A glutamate sits on a helix of the target, a DUF86 domain-containing protein from Catenovulum, with glutamines, leucines and an isoleucine nearby. This mix of charged, polar and greasy side chains is the site that our binder, a nanobody, is modelled against.

Target sequence: MTDGLKLYLNEVQSHIASNLTQLEELREDILNQNFRPRDYRATERLLQLSTEACIGLAKHLTKKIQKVAASDAYQAFKILAENNFITLEELAEWRKIIGMRNSLVHDYLNIDLQVLEQILINQKYLTLSDFTNKAIHILK

Starting nanobody: EVQLVESGGGLVQTGDSLRLSCAASGSIDDVSYMAWFRQAPGKQRELVARVINNGNTEYADFAKVRFTISRDTAKQTVYLQMSSLRPEDTAVYYCAVHWRLQQYWGQGTQVTVSS

Structure prediction before any mutation:
Amino acid sequence: MTDGLKLYLNEVQSHIASNLTQLEELREDILNQNFRPRDYRATERLLQLSTEACIGLAKHLTKKIQKVAASDAYQAFKILAENNFITLEELAEWRKIIGMRNSLVHDYLNIDLQVLEQILINQKYLTLSDFTNKAIHILK
Amino acid sequence: EVQLVESGGGLVQTGDSLRLSCAASGSIDDVSYMAWFRQAPGKQRELVARVINNGNTEYADFAKVRFTISRDTAKQTVYLQMSSLRPEDTAVYYCAVHWRLQQYWGQGTQVTVSS
């Protein structure tokens, strides 16, 4: 494992942990009726950054599996599913997660407020944490 | 447009059990959660338990061992099974539903636990 990869994995681990703590705080705010319009934007940004970190980890995993990193986000997760690192059900979920991130970044579209509420209340963001922990464990 | 009807409250003795019910009316389809709150005289309303639409449950610390929340999705009904009741549990118990970015409340049902 290169020193550059080791540093990268440590940074991603710290970044994701902080983002998930903030997402949990936003979930508490919605459950306590304290969720404000600016909290929607904070939630979108935290989900975007966390998804981008997961995509980076997925590309590192595909490089380890086949010695060539995938060039696009969905292809990386597809390769992971083909190699049994994630299930086909998980792959379908990652297609949705990547699509949402693409809308935020490329099309400047906001997440539907009802969808965002469901992500927070159902703790769907834990998918990001679970993947990160698994990927870092394998890559270290 | 969402109406909540609570039932099952009453006067019981310390150590007794009691089951609260709350039926939601209206065309509701994708509630974010159903929950029980309580409010004792002179105190703020506090969460007792909630059941999220994915089936997961969350409890206040005082409720974790003694109370069980459950949901009948076909009837759009949430239940609170309370056991080993104590005088400190005396409160008005409110049903709540979070649906389409709004929280709806029932009128409350009184639970009184005597020594």

All structures and binding effects here are model predictions, so experiments could tell a different story. Residues are numbered sequentially along each chain, not by an antibody scheme.

At the start, the nanobody's Ser32 in CDR1 hydrogen bonds to the target's Glu117 and Gln118, and His98 in CDR3 also bonds to Glu117. Nanobody residues Tyr33, Arg50, Ile52 and Leu101 cover the target's hydrophobic Leu31, Ile121 and Leu113, while its Glu58 forms a salt bridge with the target's Arg27. Each trial mutates the running best, which at first is this starting design.

## Trial 1: Y33S+N53L

The predicted outcome of Y33S+N53L is a large loss of binding. In CDR1, Tyr33 rests against the target's Leu31 and Ile121, while Asn53 in CDR2 only brushes the target's Gln118 and Asn122. The variant cannot be placed reliably on the target. Serine probably leaves hydrophobic surface uncovered, and leucine offers polar neighbours no hydrogen bond, but their effects cannot be separated. The starting design stays.

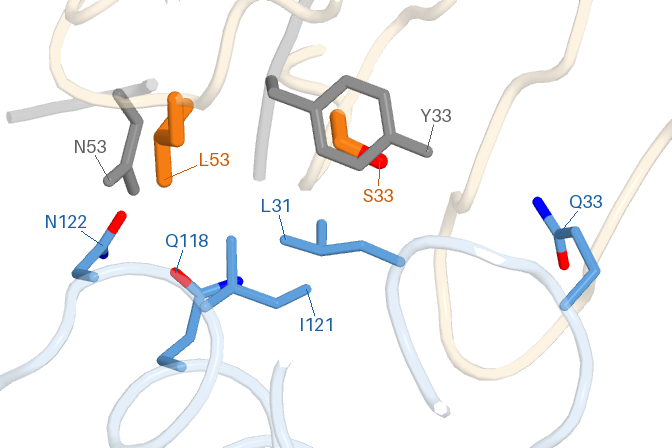
Y33S+N53L near target Leu31, Gln118, Ile121 and Asn122, with old side chains in gray, new ones in orange and target residues in blue. Throughout, dashed lines are the polar contacts of just the one model drawn; only those that persist from model to model count as bonds in the text.

## Trial 2: H98Y

Versus the running best, the H98Y variant is predicted to be the stronger binder. His98 hydrogen bonds to the target's Glu117, and tyrosine keeps that bond while also lying against the glutamate. The larger ring plausibly adds close contact without giving up a donor for the carboxylate. H98Y is carried forward.

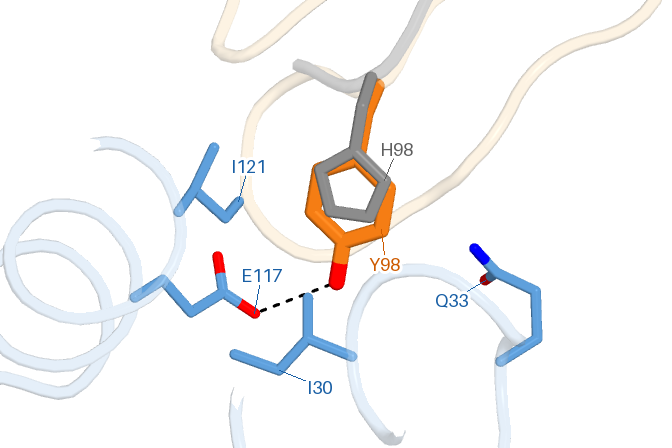
H98Y with target Ile30, Gln33, Glu117 and Ile121.

## Trial 3: I52L

Predicted binding by the I52L variant trails far behind that of the running best. Ile52 in CDR2 sits against the target's Ile121 and Asn122, whereas leucine only grazes these and Arg27. The nanobody shifts, and its Tyr33 loses a hydrogen bond that it makes to the target's Gln33 in the running best. Moving the side chain's branch point seems to disturb the fit in this particular background, and Ile52 stays.

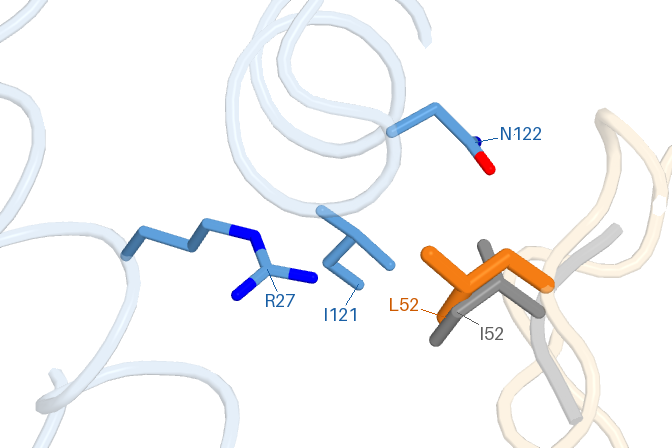
I52L with target Arg27, Ile121 and Asn122.

## Trial 4: R100S

R100S on the target: a large predicted impairment. Arg100 in CDR3 makes only glancing contact with the target's Gln114, yet with serine there the model finds no dependable binding position. So faint a contact does not explain the result. The mutation is set aside.

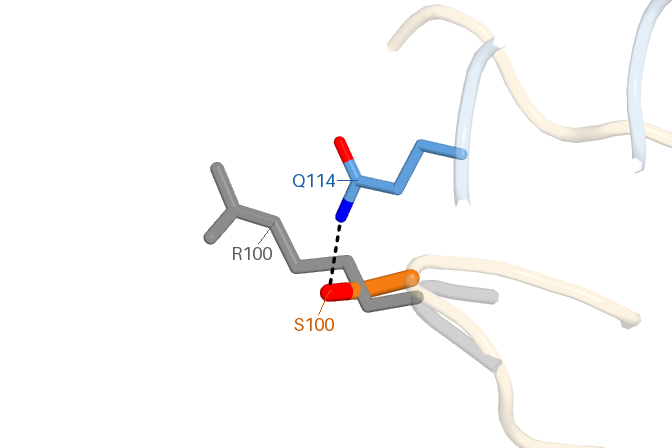
R100S with target Gln114.

## Trial 5: S32Y

As a result of S32Y, predicted affinity falls sharply. In the running best, Ser32 hydrogen bonds to the target's Gln118, and the tyrosine variant has no well-defined binding mode. Both residues carry a hydroxyl, but tyrosine holds it at the far end of a ring, which probably cannot fit where serine meets the helix. Ser32 stays.

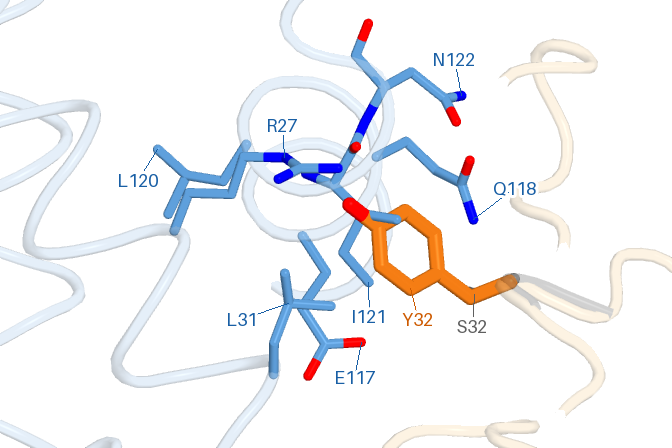
S32Y overlaid on the running best's pose, with target residues including Glu117, Gln118 and Ile121.

## Trial 6: D30N+R100S

The computed outcome of D30N+R100S is a large loss of binding. Asp30 in CDR1 just reaches the target's Gln118, as Arg100 does Gln114, and the variant's placement is uncertain. R100S alone already gives a similar result, so we learn only that neutralising Asp30 does not rescue it. Neither mutation is kept.

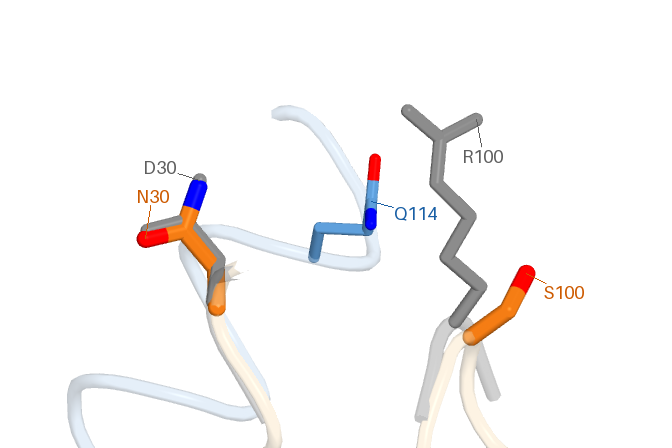
D30N+R100S overlaid on the running best's pose, with target Gln114.

## Trial 7: Y98I

Versus the running best, the Y98I variant is expected to be a much weaker binder. Tyr98 both leans on the target's Glu117 and hydrogen bonds to it, while the isoleucine variant yields no trustworthy complex. A pure hydrocarbon cannot donate that bond, which suggests that this position needs a polar group as well as bulk. Tyr98 stays.

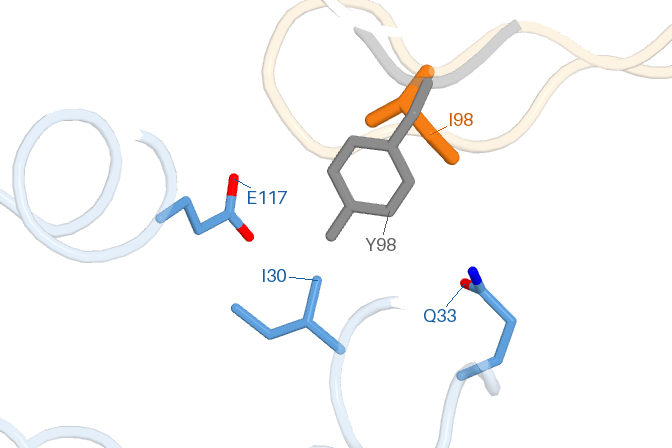
Y98I overlaid on the running best's pose, with target Ile30, Gln33 and Glu117.

## Trial 8: N53S+Y98R+R100S

Modelled binding by the N53S+Y98R+R100S variant surpasses that of the running best. Where Asn53 only skims the target's Gln118 and Asn122, Ser53 hydrogen bonds to both. Arg98 still lies along the target's Glu117, now forming a salt bridge with it, and also hydrogen bonds to the target's Gln33. Ser100 remains as marginal to Gln114 as arginine was, and the nanobody's Ser32 regains its bond to Glu117.

A positive charge facing a carboxylate and a small hydroxyl between amides both make chemical sense, though no single mutation can take the credit. Notice that R100S, harmful alone, is accommodated in this company. All three mutations are carried forward.

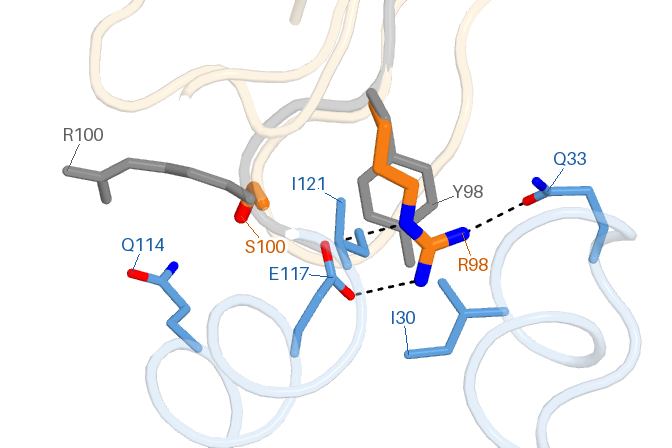
Y98R+R100S with target residues including Gln33, Gln114 and Glu117.

## Trial 9: S53D+R98S+S100R

S53D+R98S+S100R on the target: a severe predicted impairment. No convincing complex emerges. Serine at 98 is too short and uncharged to replace arginine's links to the target's Glu117 and Gln33, and aspartate at 53 brings a charge to the spot where serine bonds to Gln118 and Asn122. Either could be responsible, and restoring Arg100 does not compensate. The running best is unchanged.

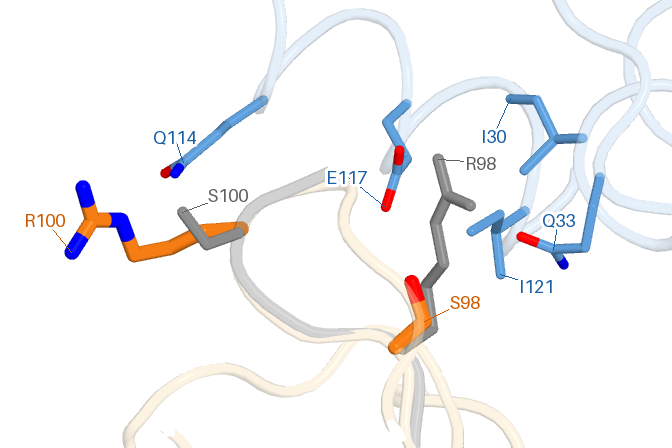
R98S+S100R overlaid on the running best's pose, with target residues including Gln33, Gln114 and Glu117.

## Trial 10: D30Q+S32Q+R50G

As a result of D30Q+S32Q+R50G, computed affinity drops steeply. Asp30 is peripheral, but Ser32 bonds to the target's Glu117 and Gln118, and Arg50 in CDR2 lies against the target's Leu31. The variant has no reliable placement. Glutamine may be too long for position 32, and glycine removes the side chain covering Leu31, though the blame cannot be divided. None of these mutations is kept.

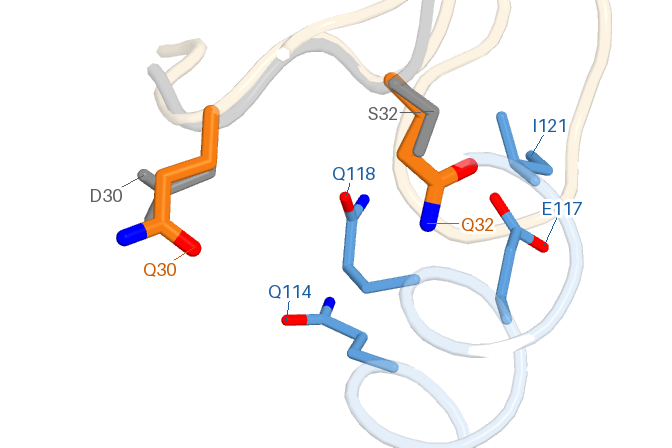
D30Q+S32Q overlaid on the running best's pose, with target Gln114, Glu117, Gln118 and Ile121.

## Trial 11: I52T+R98H

The expected outcome of I52T+R98H is a large loss of binding, with the nanobody's position left in doubt. Threonine offers the target's Ile121 less hydrophobic surface than Ile52 does. Histidine, the original residue at 98, is shorter than arginine and mostly neutral, so it is unlikely to preserve the salt bridge to the target's Glu117. Either change may contribute, and both are dropped.

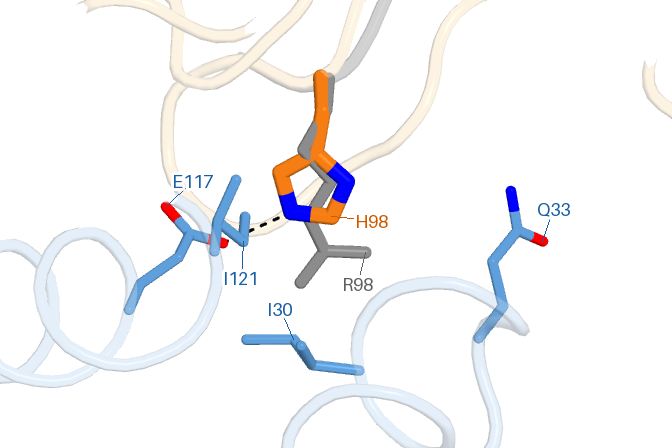
R98H with target Ile30, Gln33, Glu117 and Ile121.

## Trial 12: R50K+L101F

Versus the running best, the R50K+L101F variant is predicted to bind far more weakly. Arg50 contacts the target's Leu31, and Leu101 in CDR3 nestles against its Leu113, Gln114 and Glu117. Although lysine keeps the charge and phenylalanine the hydrophobic character, the model cannot settle on a complex. Shape may matter at one or both positions, and the pair is set aside.

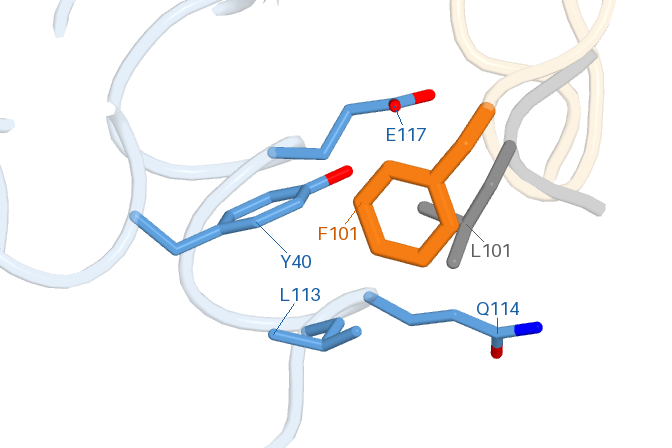
L101F overlaid on the running best's pose, with target Tyr40, Leu113, Gln114 and Glu117.

## Trial 13: S32V+I52V

Computed binding by the S32V+I52V variant falls well short of that of the running best, and its placement is unreliable. Valine at 32 lacks the hydroxyl that bonds to the target's Glu117 and Gln118, while valine at 52 has less reach toward the target's Ile121. Both are plausible costs that this trial cannot tell apart. Neither mutation is kept.

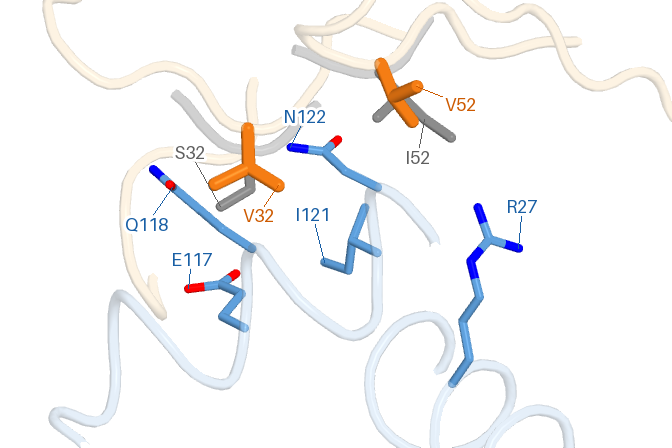
S32V+I52V with target Arg27, Glu117, Gln118, Ile121 and Asn122.

## Trial 14: S32G+S100Y

S32G+S100Y on the target: a predicted impairment. Gly32 loses serine's bonds to the target's Glu117 and Gln118, only brushing Gln118 and Ile121. Tyr100 makes fuller contact with the target's Gln114 than serine does, but the nanobody's Leu101 loses its own contact there. New backbone hydrogen bonds link the nanobody's Asp30 and Asn54 to the target's Gln118 and Asn122, respectively. These gains apparently do not repay the losses, and the running best stands.

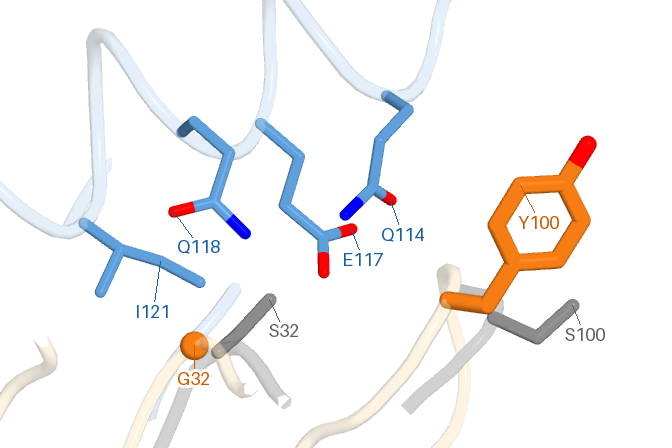
S32G+S100Y with target Gln114, Glu117, Gln118 and Ile121.

## Trial 15: D30N+I52L

As a result of D30N+I52L, predicted affinity increases. Position 30 remains peripheral, with asparagine grazing the target's Gln114 where aspartate grazed Gln118. Leu52 sits against the target's Ile121 just as isoleucine did. These contacts do not explain the gain. Both mutations appeared in weaker variants earlier, so the surrounding sequence seems to matter. Both are carried forward.

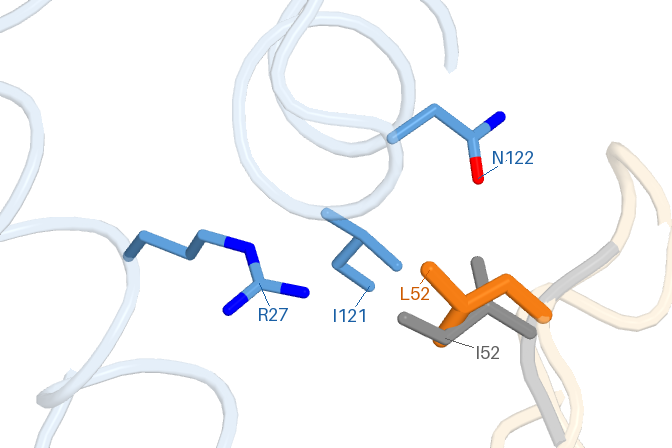
I52L with target Arg27, Ile121 and Asn122.

## Trial 16: D29F

The predicted outcome of D29F is no real change in binding. Neither aspartate nor phenylalanine at this CDR1 position keeps steady contact with the target, which probably explains why so large a chemical change matters so little. Asp29 stays.

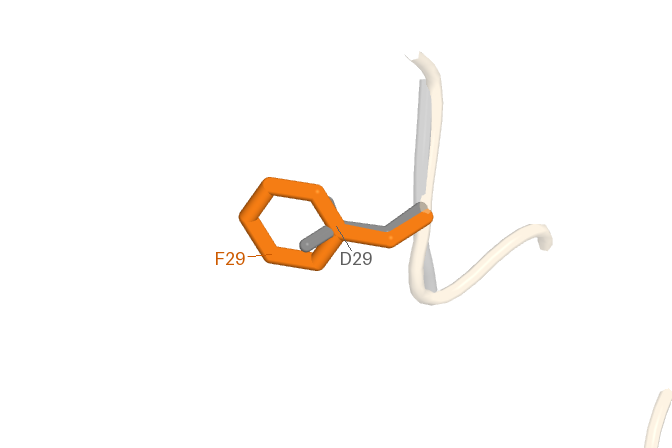
D29F, with no target residue near enough to be drawn.

## The resulting design

The overall best comes from trial 15 and differs from the start by D30N+I52L+N53S+H98R+R100S. It is predicted to bind far better than the starting nanobody, with a confidently modelled interface.

Final nanobody: EVQLVESGGGLVQTGDSLRLSCAASGSIDNVSYMAWFRQAPGKQRELVARVLSNGNTEYADFAKVRFTISRDTAKQTVYLQMSSLRPEDTAVYYCAVRWSLQQYWGQGTQVTVSS

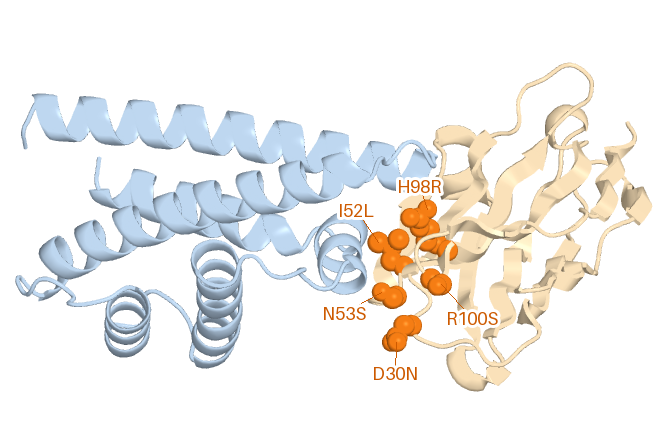
The whole final complex, with the target in pale blue, the nanobody in pale orange and side chains that differ from the start as orange spheres.

## What this target wants

The predictions favor polar partners for the target's Glu117 and the amides around it. At nanobody position 98, that means a long hydrogen bond donor: tyrosine improves on histidine, and the final design's arginine reaches both Glu117 and Gln33. They also favor small hydroxyls, with Ser32 bonding to Glu117 and Ser53 to Gln118 and Asn122.

The target's hydrophobic residues are best kept covered, Leu31 by the nanobody's Tyr33 and Arg50, Ile121 by Tyr33 and leucine or isoleucine at 52, and Leu113 by Leu101. Around these, the nanobody's Glu58 pairs with Arg27, Asn54 contacts Asn122 and Gln103 bonds to Gln33, although no trial tests those three.

The predictions argue against bulk at 32, where every variant lacking serine fares worse, and against a purely hydrophobic residue at 98. Smaller side chains at 33, 50 or 52 also look risky, though they appear only in combinations. Position 29 seems tolerant, while changes at 30, 52 and 100 are best judged in the sequence that will carry them.